A methionine sits in a loop of the DinB-like domain-containing protein from the Bacteroidota/Chlorobiota group, with valine, leucine and proline close by and acidic residues farther along. This stretch faces an 87-residue helical minibinder. All structures here are computer models, and every effect on binding is predicted from them rather than measured.

Target: MRGSVEGKRMYGLFEDLYDGEPWLGVNMMSNLRKISASQAAARPLENCNTIWEITQHMILWRENVLERLHDKVLMSPEDNYIEKVLDTSSGAWEAVLQELKKSQQDWKAYLENVREEELNKVYGPNNQDYYKHIHGILQHDAYHLGQIILLLKFV

Starting binder: SALFRLLIELAKNAKTKAEKRKYVDQLKAEYERNKKEYDRELKAAEAKAAKAKSAALEQQVFKLKRKFKLELDAQEYKIKEFLKALQ

In silico complex, binder last:
Amino acid sequence: MRGSVEGKRMYGLFEDLYDGEPWLGVNMMSNLRKISASQAAARPLENCNTIWEITQHMILWRENVLERLHDKVLMSPEDNYIEKVLDTSSGAWEAVLQELKKSQQDWKAYLENVREEELNKVYGPNNQDYYKHIHGILQHDAYHLGQIILLLKFV
Amino acid sequence: SALFRLLIELAKNAKTKAEKRKYVDQLKAEYERNKKEYDRELKAAEAKAAKAKSAALEQQVFKLKRKFKLELDAQEYKIKEFLKALQ
Repeated sequence: MRGSVEGKRMYGLFEDLYDGEPWLGVNMMSNLRKISASQAAARPLENCNTIWEITQHMILWRENVLERLHDKVLMSPEDNYIEKVLDTSSGAWEAVLQELKKSQQDWKAYLENVREEELNKVYGPNNQDYYKHIHGILQHDAYHLGQIILLLKFV
Repeated sequence: SALFRLLIELAKNAKTKAEKRKYVDQLKAEYERNKKEYDRELKAAEAKAAKAKSAALEQQVFKLKRKFKLELDAQEYKIKEFLKALQ
């Protein structure tokens, strides 16, 4: 039995939020593909992350959670995947956008095939089920998209 | 490492507490070997980045440091999990 009704519904939500028409009316790629490397690296609000830092943080958490969903023990890093960006070239920014695209492809493949019983599995290290992790990443994407859109007003 | 993963399976399938403790001791030894190897690799990468004065190499050093820390934390978690089972 391939996939699950819930997995396919979440697949649609992930697709919409990435480059489609989510209910909230904005998507990640329509906002990110318009950004230059210098805009992404800019720090207009001194105590806030840059768009680049937030985008890397989103990608790395997407990758982390997907590894957890394949039964890998993977803790939360001390830096919370928020790292200073030292190479701010346009090539480096394009590489980040390609990493985001790859993470989207990997997540869509997982959601297309995840079985219903897998959604109820508990991830031992934090005692949360797979369903909560998947919804958590969806919420995380939306949360950080909001931050990116706010920062776009200042760059 | 391949050896660490093998020892995990051996510890999981151990039939006695004595056998499981033997594999846990080997896991601890492998953890310490990995820690030393990671330290050497990290120091070599840091020296290379410092000589080159390269932003790209400095970013690679940060990523490597995080990767090694996460791998060691996962190994430590597995060892502690088995130690609880031995109580």

The binder meets the site with its third helix, home to every swap below unless stated otherwise. Each variant is compared with the reference, the best design so far.

We begin with A55P/Y77W. Binder A55 only grazes target L86, while Y77 rests on target V73, M75 and P125. The pair is expected to enhance affinity and becomes the reference. P55 remains peripheral, but W77 keeps the tyrosine's partners and adds target G124, and binder K78 now meets target V73. The larger ring plausibly covers this nonpolar patch better, though neither swap is tested alone.

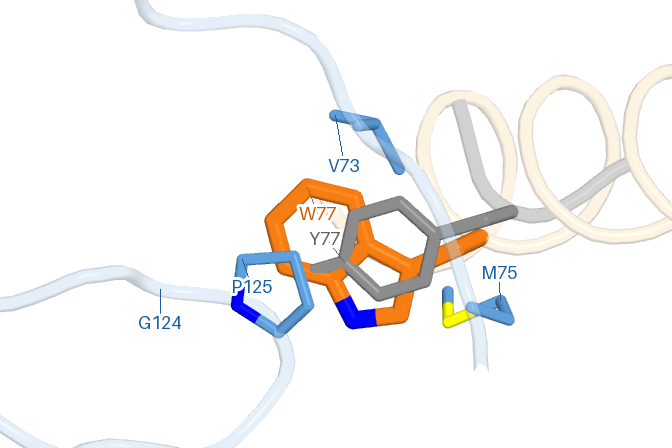
Y77W beside target V73, M75, G124 and P125, with the old side chain gray, the new one orange and target residues blue. Only one of the repeated predictions is pictured each time, with dashes for its possible hydrogen bonds; only those that persist from model to model count as bonds in the text.

In D73A/K78Y, the binder's aspartate has been brushing target M75 and its lysine lying against target V73. The variant underperforms badly in silico and is dropped. No reliable binding arrangement emerges, so contacts cannot tell us which swap is responsible.

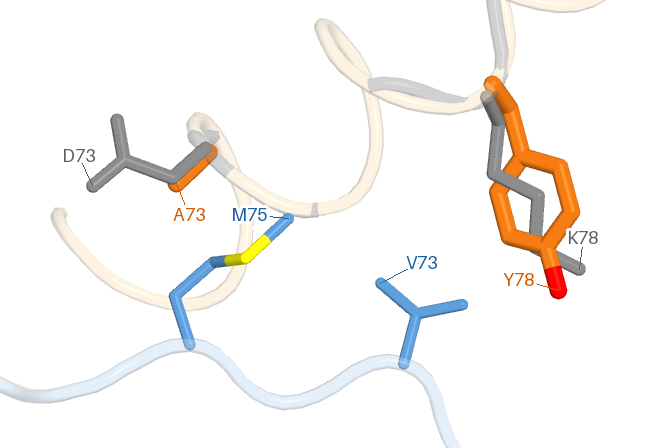
D73A/K78Y laid onto the earlier design's pose, near target V73 and M75.

D73E/A74P changes the same aspartate along with binder A74, which sits against target V73. This is predicted to destabilize the complex, and the reference stays. E73 packs against target M75 and hydrogen-bonds to its backbone, while P74 meets target K72 and L74. The pose shifts, however, and binder R66 loses its salt bridge to target D79. Proline lacks the backbone NH that a helix needs, so distortion may outweigh the new bond.

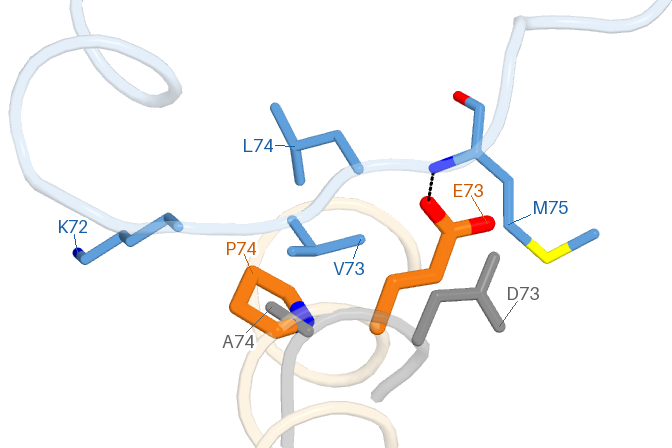
D73E/A74P with target K72, V73, L74 and M75, the old binder laid onto the new pose.

V24T alters the binder's second helix, where the valine has no consistent target partner. Predicted affinity is essentially unchanged, and the swap is not kept. Threonine is similar in shape and likewise makes no lasting contact.

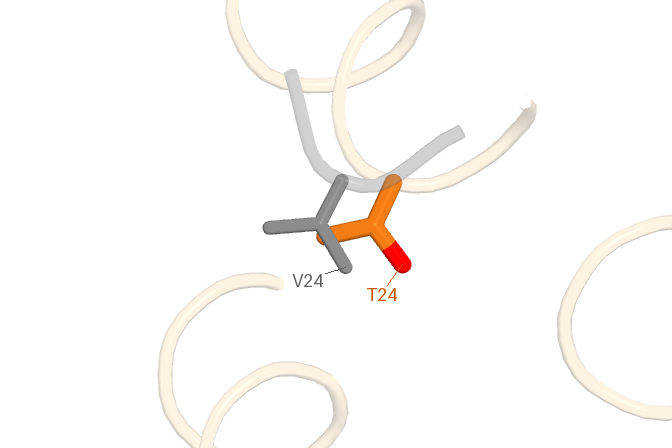
V24T, with no target residue near enough to draw.

Next is K63Y, at a binder lysine in light contact with target E83. It is expected to reduce affinity sharply, and K63 stays. The model finds no dependable pose. Trading a flexible positive side chain for a bulky neutral ring probably suits this acidic region poorly.

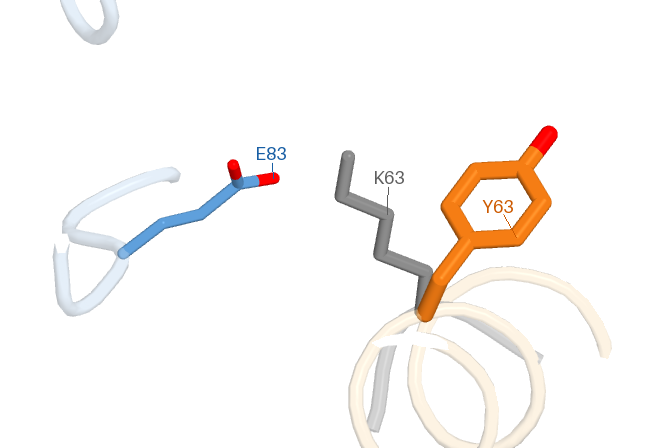
K63Y laid onto the earlier design's pose, beside target E83.

W77Q replaces the binder ring that spans target V73, M75, G124 and P125. In silico, it underperforms by a wide margin and is discarded. Its placement on the target is uncertain. Glutamine, smaller and polar, presumably cannot supply the broad face that tyrosine and tryptophan offer.

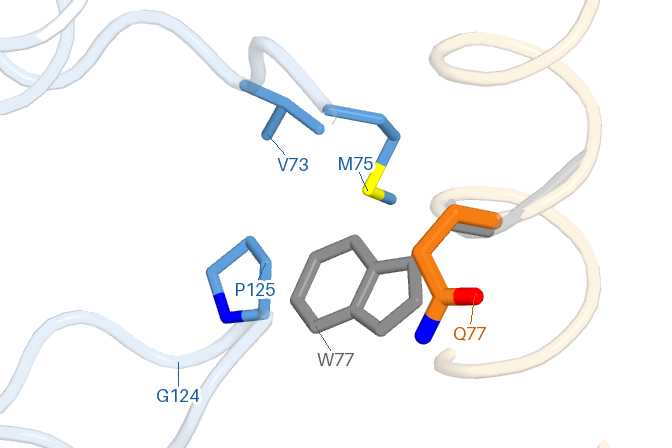
W77Q laid onto the earlier design's pose, with target V73, M75, G124 and P125.

Binder L70 nestles among target L74, M75 and P77, and L70N turns it into an amide. Strong destabilization of the complex is predicted, so leucine remains. Of those partners N70 retains only L74, and binder R66 lets go of target P77 and D79. New hydrogen bonds from binder Q59 to the target backbone do not compensate, likely because a polar group fits this hydrophobic cluster poorly.

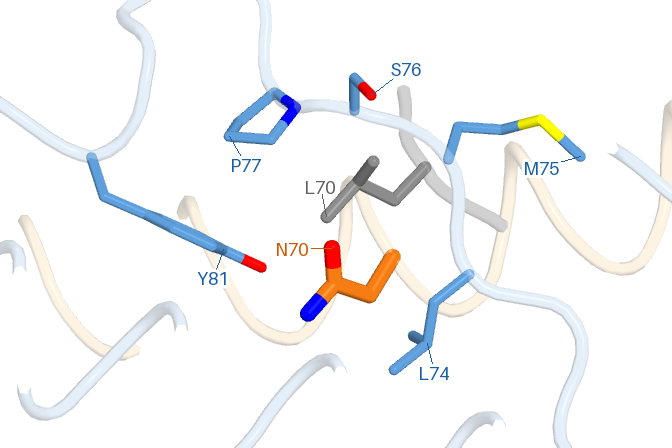
L70N among target L74, M75, S76, P77 and Y81.

L70I puts an isomer of leucine into the same cluster. Affinity is expected to be greatly reduced, and the variant is set aside. No convincing pose is found. Isoleucine branches nearer the backbone, which suggests that shape matters here as well as hydrophobicity.

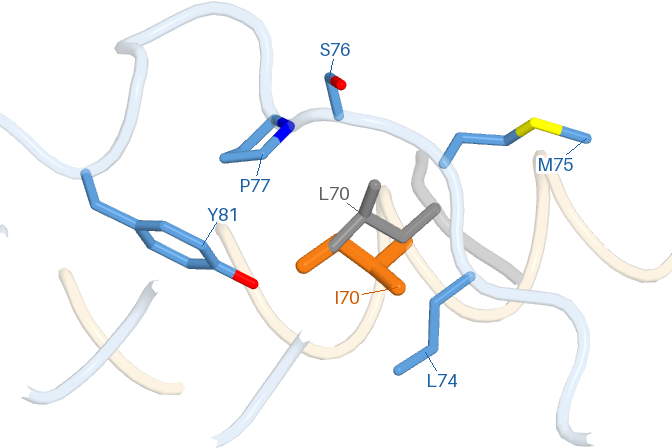
L70I with target L74, M75, S76, P77 and Y81.

With L70W, a large aromatic takes over from that leucine. It heavily underperforms the reference in silico and is not adopted. The pose shifts: W70 touches target E63, N64 and L74 and hydrogen-bonds to target Y81, but leaves M75 and P77. Binder R66 again loses target D79. The ring seems too big for the space leucine occupies.

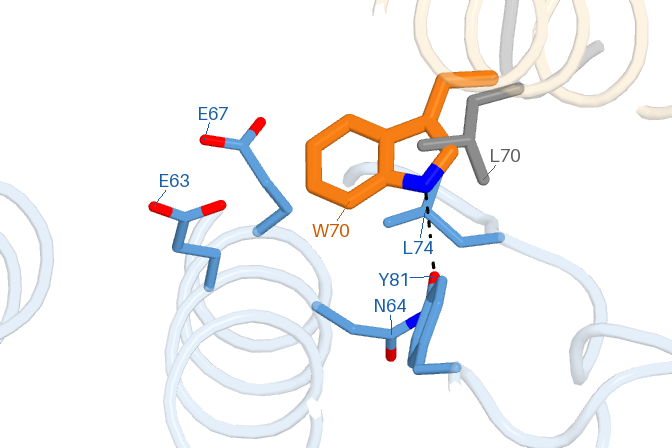
L70W with target E63, N64, E67, L74 and Y81, the old binder laid onto the new pose.

A74I/K78H changes two binder residues that lean on target V73. The pair is predicted to destabilize the complex severely, and neither swap is carried forward. I74 meets target L74 instead, H78 hardly reaches V73, and binder L70 loses target L74. Crowding by isoleucine is a reasonable guess, but histidine may share the blame.

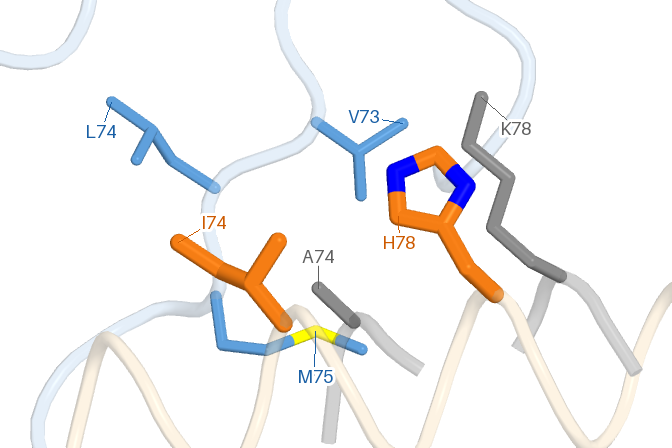
A74I/K78H near target V73, L74 and M75.

Now K78Y appears alone, replacing the binder lysine against target V73. It outperforms the reference in silico and takes its place. Y78 keeps that contact, and binder K63 gains a salt bridge to target E83. An aromatic face probably suits valine better than a lysine chain does. By comparison, D73A looks responsible for the earlier D73A/K78Y result.

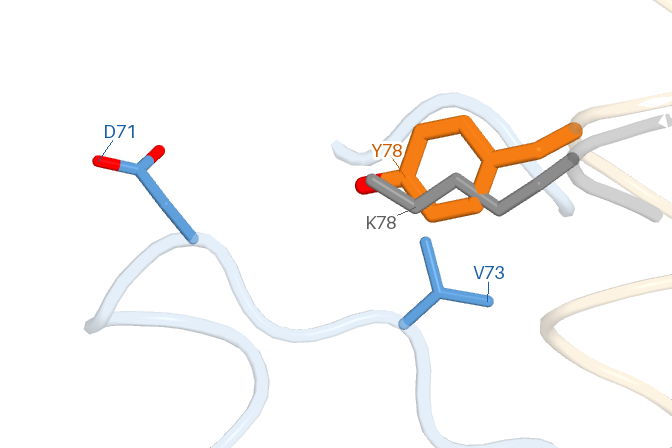
K78Y beside target D71 and V73.

A74V enlarges the binder alanine that touches target V73. A steep reduction in affinity is expected, leaving the reference unchanged. V74 still meets V73, but binder L70 loses target L74 and the salt bridge from binder K63 disappears. Together with the proline and isoleucine variants, this suggests little room beyond a methyl group.

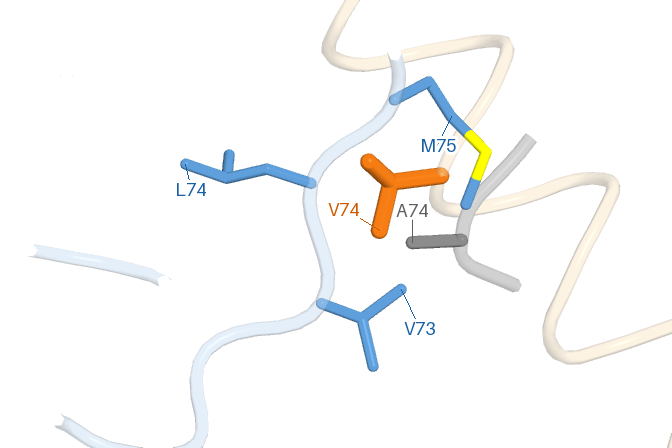
A74V with target V73, L74 and M75.

D73A/E81K combines removal of the aspartate at the edge of target M75 with a charge reversal at binder E81, which has no regular partner. The predicted complex is far less stable, and the variant is dropped. The binder docks differently, with A73 skimming target A95 and K81 still unengaged. The aspartate's faint contact does not explain so large a change.

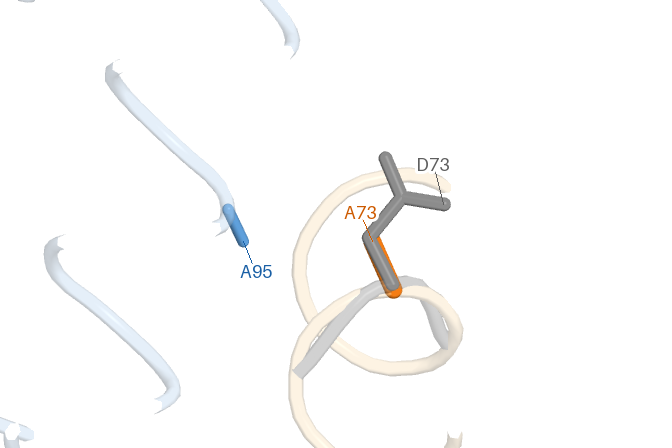
D73A near target A95, the old binder laid onto the new pose.

R66K concerns a binder arginine that packs against target P77, Y81 and E83 and forms salt bridges with D79 and E83. The swap is expected to reduce affinity substantially, so R66 is retained. Lysine keeps both salt bridges and the Y81 contact but no longer packs on P77 or E83. The pose shifts, bringing binder K67 near the like-charged target K72. Arginine's flat guanidinium group apparently provides packing that charge alone cannot replace.

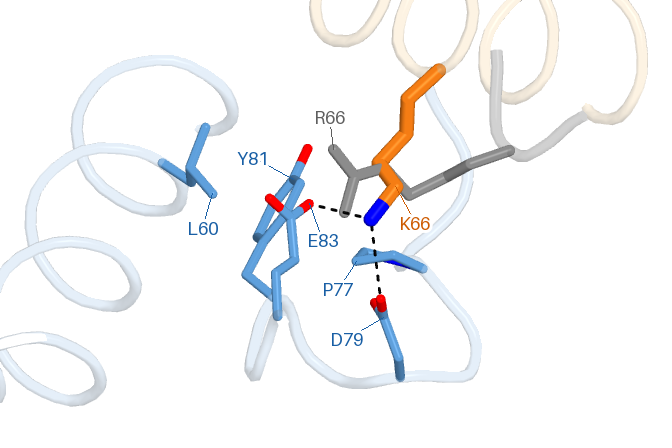
R66K with target L60, P77, D79, Y81 and E83.

I8V/D73A shortens a first-helix binder residue with no persistent target contact and again removes the aspartate beside target M75. This variant underperforms markedly in silico and is not kept. V8 stays disengaged, while A73 lands on target A95 in a different pose. D73A is never tested alone, but its recurrence suggests that the aspartate helps specify the docking position.

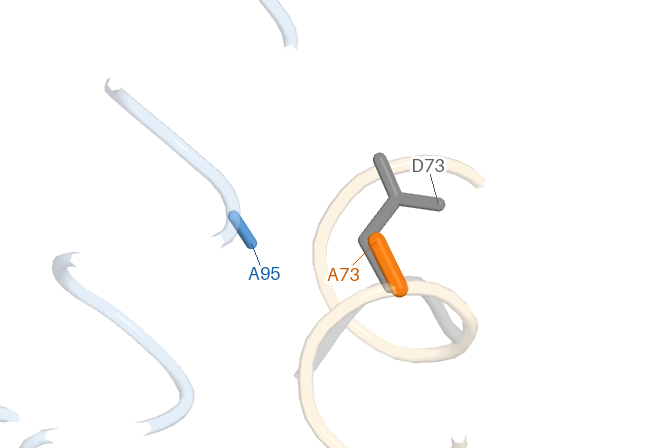
D73A against target A95, the old binder laid onto the new pose.

The best design overall carries A55P/Y77W/K78Y. It far outperforms the start in silico, and its interface is modelled with confidence.

Final binder: SALFRLLIELAKNAKTKAEKRKYVDQLKAEYERNKKEYDRELKAAEAKAAKAKSPALEQQVFKLKRKFKLELDAQEWYIKEFLKALQ

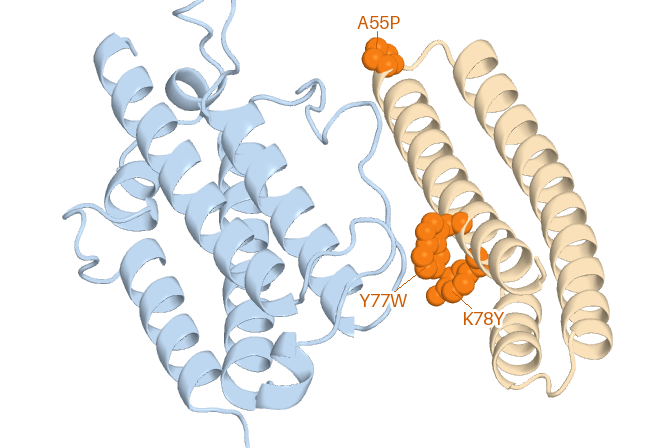
The final complex, target pale blue and binder pale orange, with side chains that differ from the start as orange spheres.

For this target, the predictions favor a helix with a nonpolar section and a positively charged one. In the first, binder position 77 wants a broad aromatic over target V73, M75, G124 and P125, position 78 a tyrosine against V73, position 74 a small alanine, and position 70 a leucine among target L74, M75 and P77. In the second, binder R66 pairs with target D79 and E83, and binder K63 with E83. Binder F62 against target D79 and binder Q59 at target K84 and L86 extend the interface, though neither is varied.

The predictions argue against glutamine at binder position 77, polar, beta-branched or oversized residues at 70, extra bulk at 74, lysine at 66 and tyrosine at 63. They also favor keeping binder D73, however slight its contact appears.